Mutational trials on a minibinder against a probable 2-phosphosulfolactate phosphatase

The binder covered a largely nonpolar surface on its target, a probable bacterial 2-phosphosulfolactate phosphatase. This surface consisted of one face of a helix, part of a strand and the neighbouring loops, with a few charged side chains among them. All structures and binding effects described here were predicted by computation, and none was measured.

Target sequence: MPSLSIGCFHEHLPTVAPECAVVAIDVIRASTTAVTAVAAGQRLYPAGSIEAAVRLAADLDRPLLAGELGGVQPYGFDMQNSPAEMEGLQGSYRPIILLSTSGTRLMMEAAGRGVCHVSCLRNAGAEARRLAQAGTHALILGADSRGDFREEDQLCAARIGRVLVECGYSVADRLTEEVLERWGDAPDDAFLEGRSARYLRETSQERDLEFVLAHVEDLTSVFVIEDRQVREIPGPSPR

Starting binder, 71 residues: MDEETFFEFLFALAKAYKKNPWIRRKLRKVMIEYVKDHPEEVEKIKSMDDEEFFEYMKKFLKEEGGYEDFE

Predicted starting complex, target first:
Amino acid sequence: MPSLSIGCFHEHLPTVAPECAVVAIDVIRASTTAVTAVAAGQRLYPAGSIEAAVRLAADLDRPLLAGELGGVQPYGFDMQNSPAEMEGLQGSYRPIILLSTSGTRLMMEAAGRGVCHVSCLRNAGAEARRLAQAGTHALILGADSRGDFREEDQLCAARIGRVLVECGYSVADRLTEEVLERWGDAPDDAFLEGRSARYLRETSQERDLEFVLAHVEDLTSVFVIEDRQVREIPGPSPR
Amino acid sequence: MDEETFFEFLFALAKAYKKNPWIRRKLRKVMIEYVKDHPEEVEKIKSMDDEEFFEYMKKFLKEEGGYEDFE
Repeated sequence: MPSLSIGCFHEHLPTVAPECAVVAIDVIRASTTAVTAVAAGQRLYPAGSIEAAVRLAADLDRPLLAGELGGVQPYGFDMQNSPAEMEGLQGSYRPIILLSTSGTRLMMEAAGRGVCHVSCLRNAGAEARRLAQAGTHALILGADSRGDFREEDQLCAARIGRVLVECGYSVADRLTEEVLERWGDAPDDAFLEGRSARYLRETSQERDLEFVLAHVEDLTSVFVIEDRQVREIPGPSPR
Repeated sequence: MDEETFFEFLFALAKAYKKNPWIRRKLRKVMIEYVKDHPEEVEKIKSMDDEEFFEYMKKFLKEEGGYEDFE
């Protein structure tokens, strides 16, 4: 009987079993950025550190460096960790290296331990259907490791988790139960008073907040890390 | 970006300097942006060839950040 666990990056990752799929979620912004770029046909490589980003860059032809550290685009990076900027790249297919404070580190650490999916509000339903079809144990992790489980990530995790529970998944712990109860029926905009949404408004980055709200359940693919890239895989047919 | 993160990025680029022309161009571009308020330093950097610039960067990173092992 497959189990569902929802949690934070560092508390759950060390004990992942090989048969368990990790779903890495960073709705604002890393997972939405990665999903958006790859859905548009771009090659995207998450990097867990500055050193990893430079090592990737040495192996790639004219890569774009995208990212943020502490919310700020580093000197010499070509673009921000921004899904709205990624959508605006139309016709540019240079490989993209994405560095973020925690989301891309989660992705790469999870991929080093087993199967890692990357998900956001764009494809939460497709992600859930793929996991349920396979009967795979699921560990859904938000990116922040300091006990700050961001509202938008809880919303996304609950949407995936609610479908899995409806498909017979057992709920592994109390935190998972609480996230499902609080967020499972919440509207798309329930995270607007959360810290990440406030940060984007306060720093004049509302374009990305608007992007997230405008792109809910509009993709039917799942996204998996394979060979250091985020790869798009067609999801199960919707019913 | 804090000063430690900036020097970590410069050092990572410098360690990879010989591997890829994109790395060499990126390091020079980043350094020019860093010193942009000093036009004489900008012109100095622009006049260097790749080997001269690498020596300049090694000296800069050692003196300003304490970085020394560029293998």

In the starting model, the binder's first helix lay against I50 and V54 of the target helix and reached the target loop spanning Y75 to D78. Its second helix met target A57, R62, P63 and L65, and binder K26 formed a hydrogen bond to the backbone of target G76 and a salt bridge with target D78. Each trial was compared with the parent sequence, meaning the best design up to that point.

Trial 1. F9G/A16V changed two positions in the binder's first helix. F9 had rested against target I50, V54, L65, G76 and F77, while A16 only grazed V54. The variant underperformed in silico by a wide margin. G9 barely reached target I50, and V16 made no more contact than alanine had. Glycine probably left a nonpolar space empty and may also have loosened the helix, although the two mutations were not tested separately.

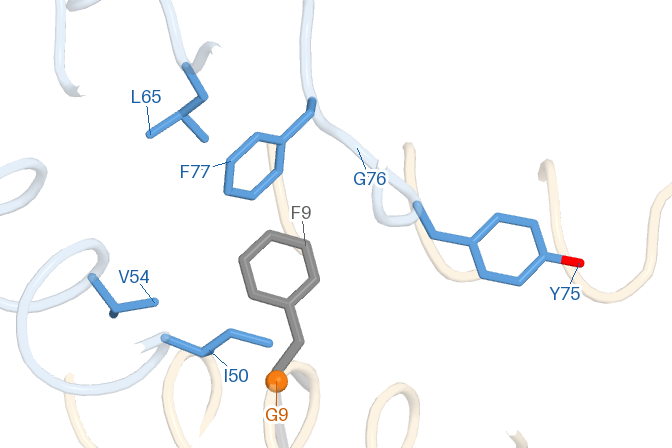
F9G is shown near target I50, V54, L65 and F77, with the old side chain in gray, the new one in orange and target residues in blue. The close-ups each come from a single predicted structure, whose polar contacts are dashed; some don't hold up in repeat predictions, and the text doesn't count them.

Trial 2. E8H/A12E replaced binder E8, which lay against target I50, and A12, which touched target V54. The pair was predicted to be tolerated, and the parent sequence stayed. H8 kept the I50 contact and hydrogen-bonded to target E51. E12 reached I50, E51 and V54 but brought its negative charge close to that of E51, so repulsion may have cancelled the benefit of the wider contact.

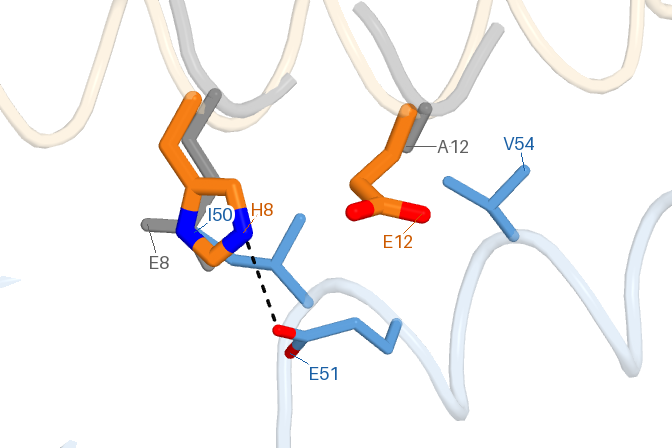
A12E and E8H are shown beside target I50, E51 and V54.

Trial 3. L13I/W22V altered a residue in each of the binder's first two helices. L13 had contacted target V54, and W22 had spread across target A57, R62, P63 and L65. The variant was predicted to bind far more weakly. It could not be placed on the target with confidence. Valine cannot cover the area of an indole ring, which made the loss of W22 a plausible cause, though the β-branched isoleucine may also have fitted poorly.

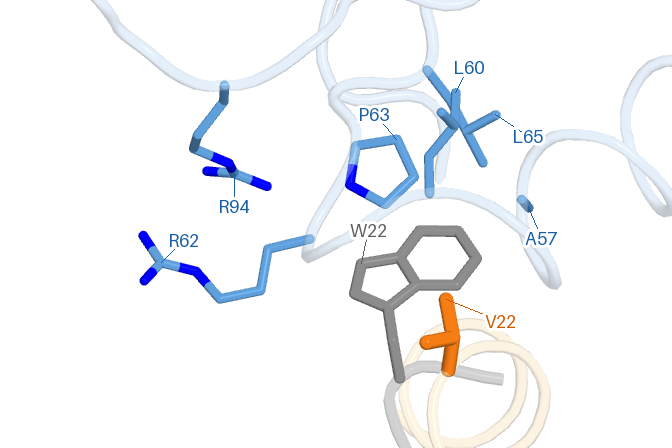
W22V is shown with target A57, R62, P63 and L65.

Trial 4. F6V/F9K exchanged two aromatic binder residues: F6, which leaned on target Y75, and F9, which sat among target I50, V54, L65, G76 and F77. These mutations were predicted to be severely damaging, and no reliable binding orientation emerged. Placing a charged lysine among nonpolar groups was probably costly, and valine may have been too short to reach Y75.

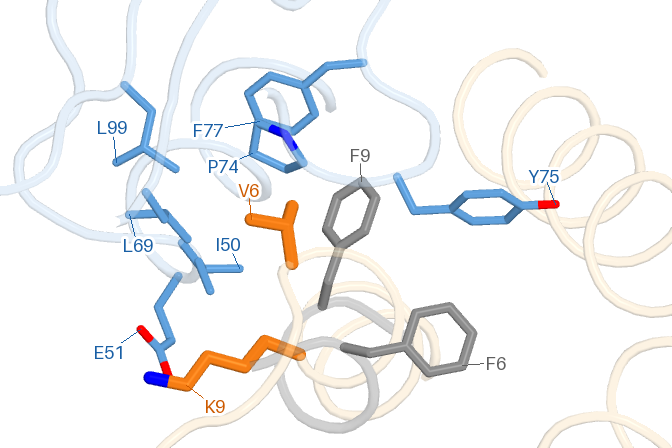
F9K and F6V are shown near target I50, Y75 and F77.

Trial 5. M1P/I23L changed the binder's first residue, which touched target P74 and Y75, and I23 in the second helix, which touched target A57. Predicted binding was essentially unchanged, and neither mutation was kept. P1 retained only the Y75 contact, while L23 shifted to target A58. Both sites appeared to accept some reshaping of a nonpolar side chain.

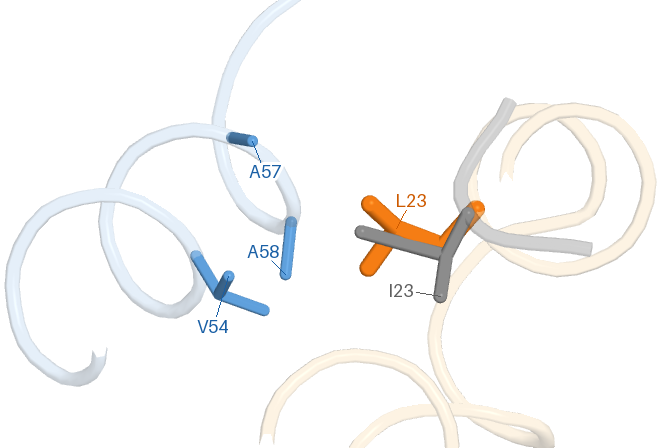
I23L is shown beside target V54, A57 and A58.

Trial 6. In M1F/L13D, the replaced binder residues had contacted target P74 and Y75 (M1) and target V54 (L13). The variant fell far short of the parent sequence in silico and gave no dependable model of the complex. Aspartate at position 13 would have set a charge against a valine, and it is also a poor helix former. That seemed the likelier cause, but M1F was not tested alone.

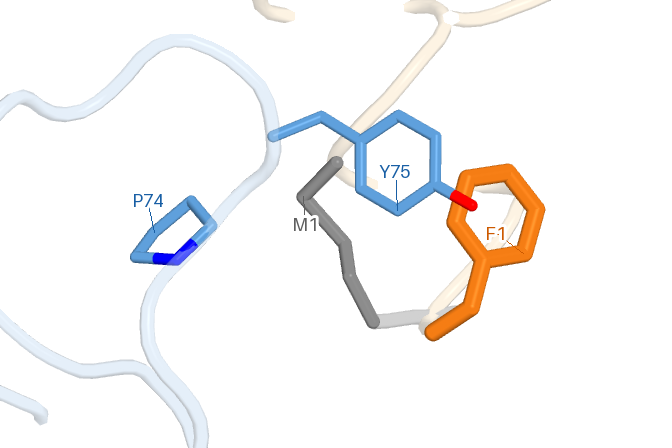
M1F is shown near target P74 and Y75, with the variant laid onto the earlier design's pose.

Trial 7. N20V/W22E changed the binder's connecting loop and second helix. N20 had touched target A58 and hydrogen-bonded to its backbone, and W22 had covered target A57, R62, P63 and L65. Much weaker binding was predicted, with the binder's position left uncertain. Valine has no side-chain hydrogen-bond donor, and glutamate was probably a poor substitute for a broad ring, even with the positive R62 nearby.

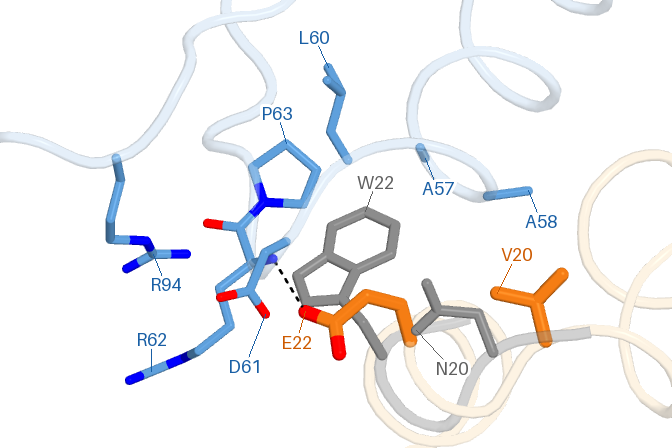
W22E and N20V are shown with target A57, A58, R62 and P63.

Trial 8. A12V/L13H replaced adjacent binder residues that both lay against target V54. The combination was predicted to be highly damaging. No trustworthy arrangement of the complex was obtained, so there were no new contacts to explain it. A polar histidine may have suited the valine surface less well than leucine, and β-branching at position 12 may have strained the helix.

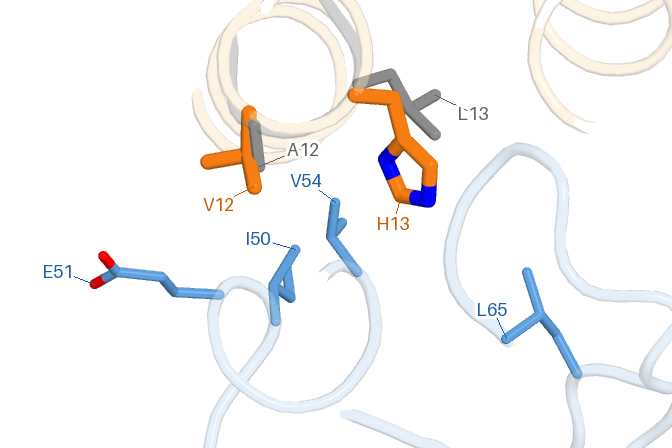
A12V and L13H are shown near target I50, E51, V54 and L65.

Trial 9. F9L/K15N replaced binder F9, with its contacts to target I50, V54, L65, G76 and F77, and K15, which only brushed target E51. The variant performed about as well as the parent sequence in silico and was not adopted. L9 touched only I50, and N15 had no steady partner. Elsewhere, binder K29 gained a salt bridge with target D78 and binder E33 a hydrogen bond to the backbone of target G76. These may have offset the lost contacts, while leucine, unlike glycine or lysine, kept position 9 both bulky and nonpolar.

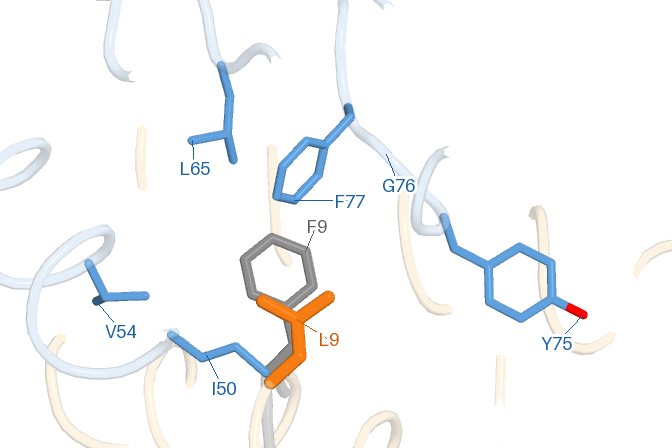
F9L is shown among target I50, V54, L65 and F77.

Trial 10. K19D/I23V changed binder K19, which had no steady target contact, and I23, which rested on target A57. The variant was predicted to bind more weakly. D19 also lacked a steady contact, and V23 only grazed target V54. Binder F9, A12 and L13 all lost their hold on V54, despite new contacts elsewhere, including a hydrogen bond from binder W22 to the backbone of target P63. The shorter valine may have let the binder shift, or aspartate may have unsettled the end of the first helix.

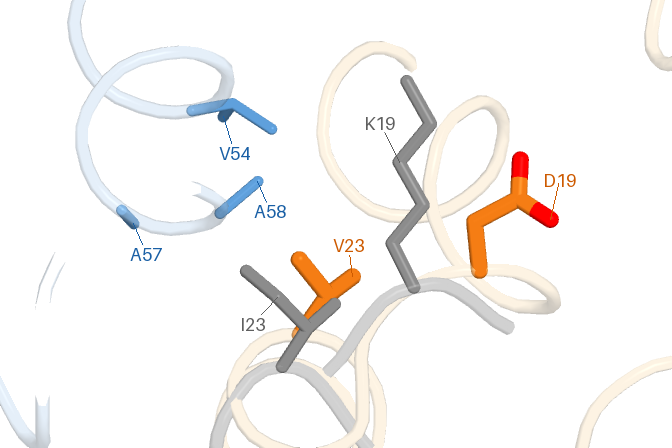
I23V and K19D are shown with target V54, A57 and A58.

Trial 11. F9L/A12Q revisited binder F9, which spanned the target surface from I50 and V54 to F77, and A12, which touched only V54. The variant outperformed the starting design in silico and became the parent sequence. L9 contacted target I50 and F77, and Q12 lay across I50, E51 and V54. Binder T5 also reached target L69, binder K26 reached target L65, and binder K29 paired with target D78. Glutamine offered the reach of the glutamate in trial 2 without its charge. Since F9L had brought no gain alongside K15N, Q12 was a plausible contributor, though it was not isolated.

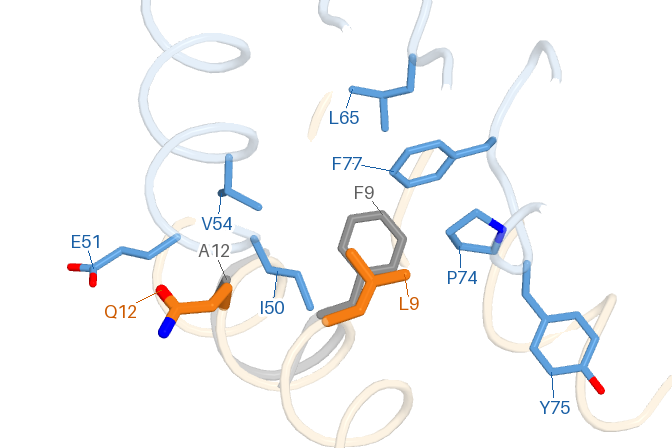
F9L and A12Q are shown against target I50, E51, V54 and F77.

Trial 12. M1Y/N20T changed two binder loop residues. In the parent sequence, M1 touched target P74 and N20 hydrogen-bonded to the backbone of target A58. The pair was predicted to be advantageous and was carried forward with L9 and Q12. Y1 lay against target Y75, and both T20 and binder K19 contacted A58, while binder K26 left target L65. Contact between the aromatic rings, a closer fit around A58, or both may have outweighed the lost hydrogen bond.

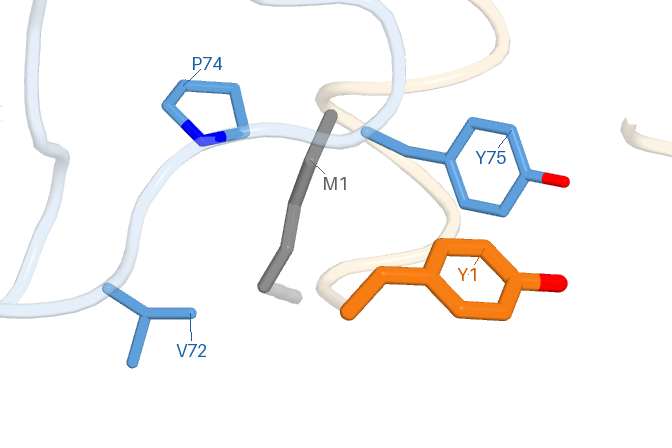
M1Y is shown beside target V72, P74 and Y75.

Trial 13. D2Q/P21D replaced two binder residues without steady target contacts, one near the N-terminus and one at the start of the second helix. The mutations were predicted to be neutral and were not retained. Q2 formed hydrogen bonds to the backbone of target Q73 and Y75, while D21 found no lasting partner. The new bonds may have done little more than replace bonds to water.

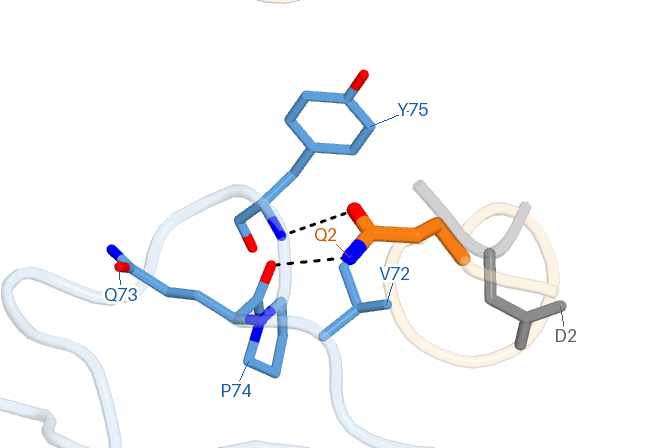
D2Q is shown near target Q73, P74 and Y75.

Trial 14. D2Q/E33D combined the same mutation at the unengaged D2 with a shortening of binder E33, which lay against target Y75. Predicted binding stayed about level, leaving the parent sequence in place. Q2 bonded to the backbone of target Q73, and D33 made hydrogen bonds to Y75. Here too, extra polar contacts along this loop seemed to bring no net benefit.

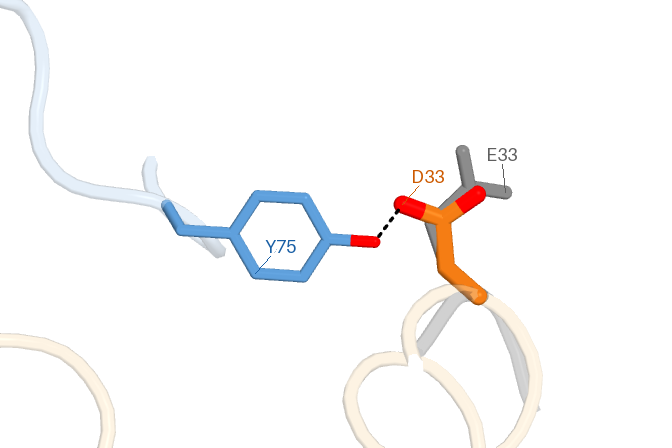
E33D is shown with target Y75.

Trial 15. F11Y/M48L altered a first-helix residue and a later loop residue of the binder, neither in steady contact with the target. The variant neither outperformed nor underperformed in silico and was set aside. Y11 and L48 stayed out of the interface, although binder T5 gained a contact with target P74. These conservative replacements probably left the binding face much as it was.

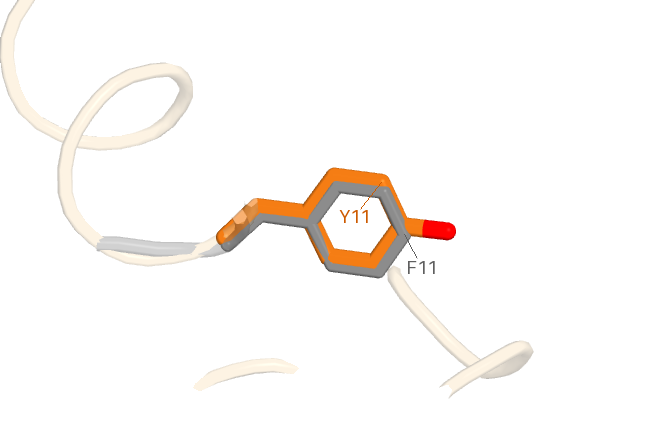
F11Y is shown with no target residue close enough to be drawn.

Trial 16. Q12N/W22Q changed binder Q12, which lay over target I50, E51 and V54, and W22, which covered target A57, R62, P63 and L65. The variant was predicted to bind much more weakly. N12 kept the same partners, whereas Q22 exchanged the ring's contacts for hydrogen bonds to the backbone of target L60 and R62. As in trials 3 and 7, losing tryptophan was the likely cause, and the polar bonds apparently could not make up for it.

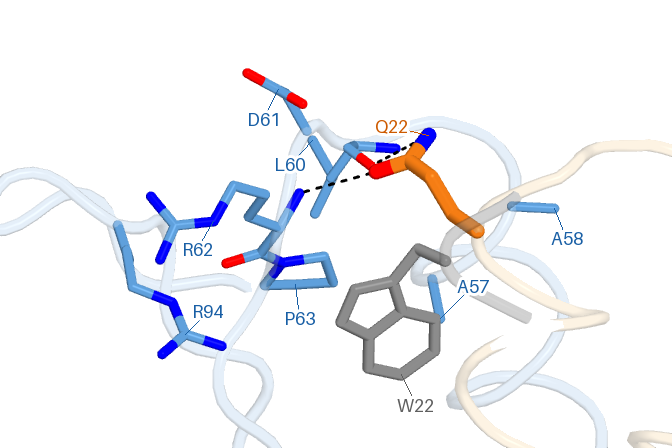
W22Q is shown with target A57, L60, R62 and P63.

Trial 17. Y1S/Q12L replaced binder Y1, which rested on target Y75, and Q12, which contacted target I50, E51 and V54. This variant underperformed the parent sequence in silico. S1 had no steady contact, while L12 touched the same residues as glutamine. The lost Y75 contact offered the simplest explanation, although leucine may also have been a poorer neighbour for the charged E51.

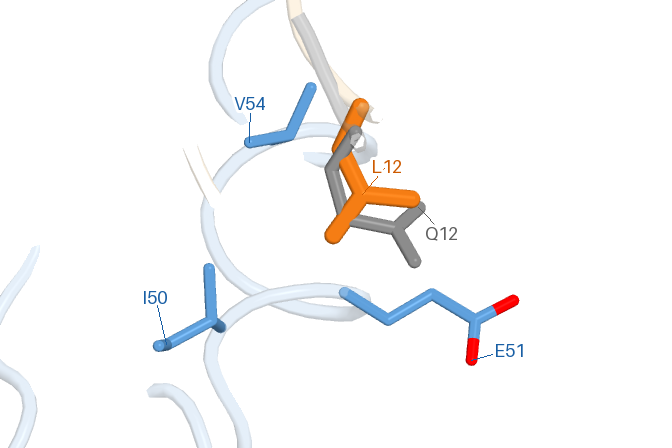
Q12L is shown beside target I50, E51 and V54.

Trial 18. E8M/Q12W changed binder E8, which touched target I50, and Q12, which spanned I50, E51 and V54. The pair was predicted to be tolerated, and the parent sequence was kept. M8 only skimmed I50, and W12 contacted E51 and V54 but no longer I50. Position 12 seemed to have room for a large ring, whose surface may have compensated for the reduced contact with I50.

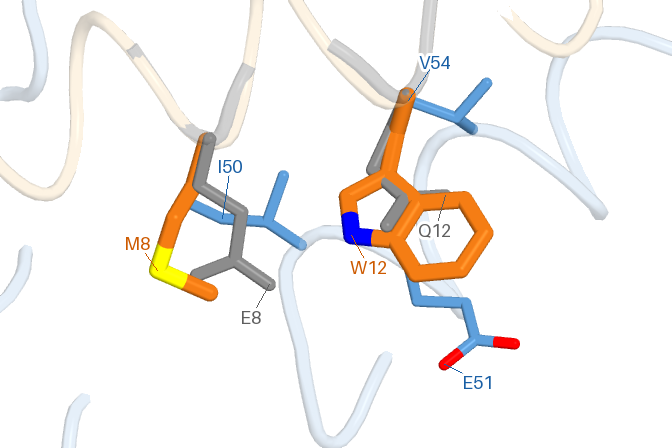
Q12W and E8M are shown with target I50, E51 and V54.

The best design overall came from trial 12 and carried M1Y/F9L/A12Q/N20T. It was predicted to bind far more tightly than the starting design, and its interface was modelled with confidence.

Final sequence: YDEETFFELLFQLAKAYKKTPWIRRKLRKVMIEYVKDHPEEVEKIKSMDDEEFFEYMKKFLKEEGGYEDFE

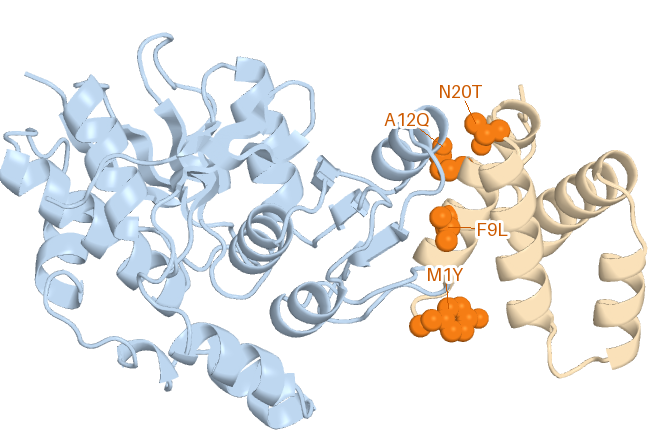
The whole final complex is shown with the target in pale blue, the binder in pale orange and the side chains that differ from the start as orange spheres.

The predictions favored a nonpolar core of binder residues: tryptophan at position 22 over target A57, R62, P63 and L65, leucine at 13 against target V54, and leucine or phenylalanine at 9 against target I50 and F77. Every variant that replaced W22 or L13, or put glycine or lysine at 9, underperformed greatly in silico. Each carried a second mutation, but together they marked these as the replacements to avoid. Binder position 23 accepted leucine as well as isoleucine, whereas valine paired with K19D was predicted to weaken binding.

Around that core, the predictions favored an uncharged glutamine at binder position 12 across target I50, E51 and V54, and the combination of tyrosine at 1 against target Y75 with threonine at 20 against target A58. The best design also kept binder F6, V30 and E33 against Y75 and the salt bridge from binder K26 to target D78, although K26 and V30 were never varied. Additional hydrogen bonds from binder positions 2 and 33, like conservative mutations away from the interface, brought no predicted gain.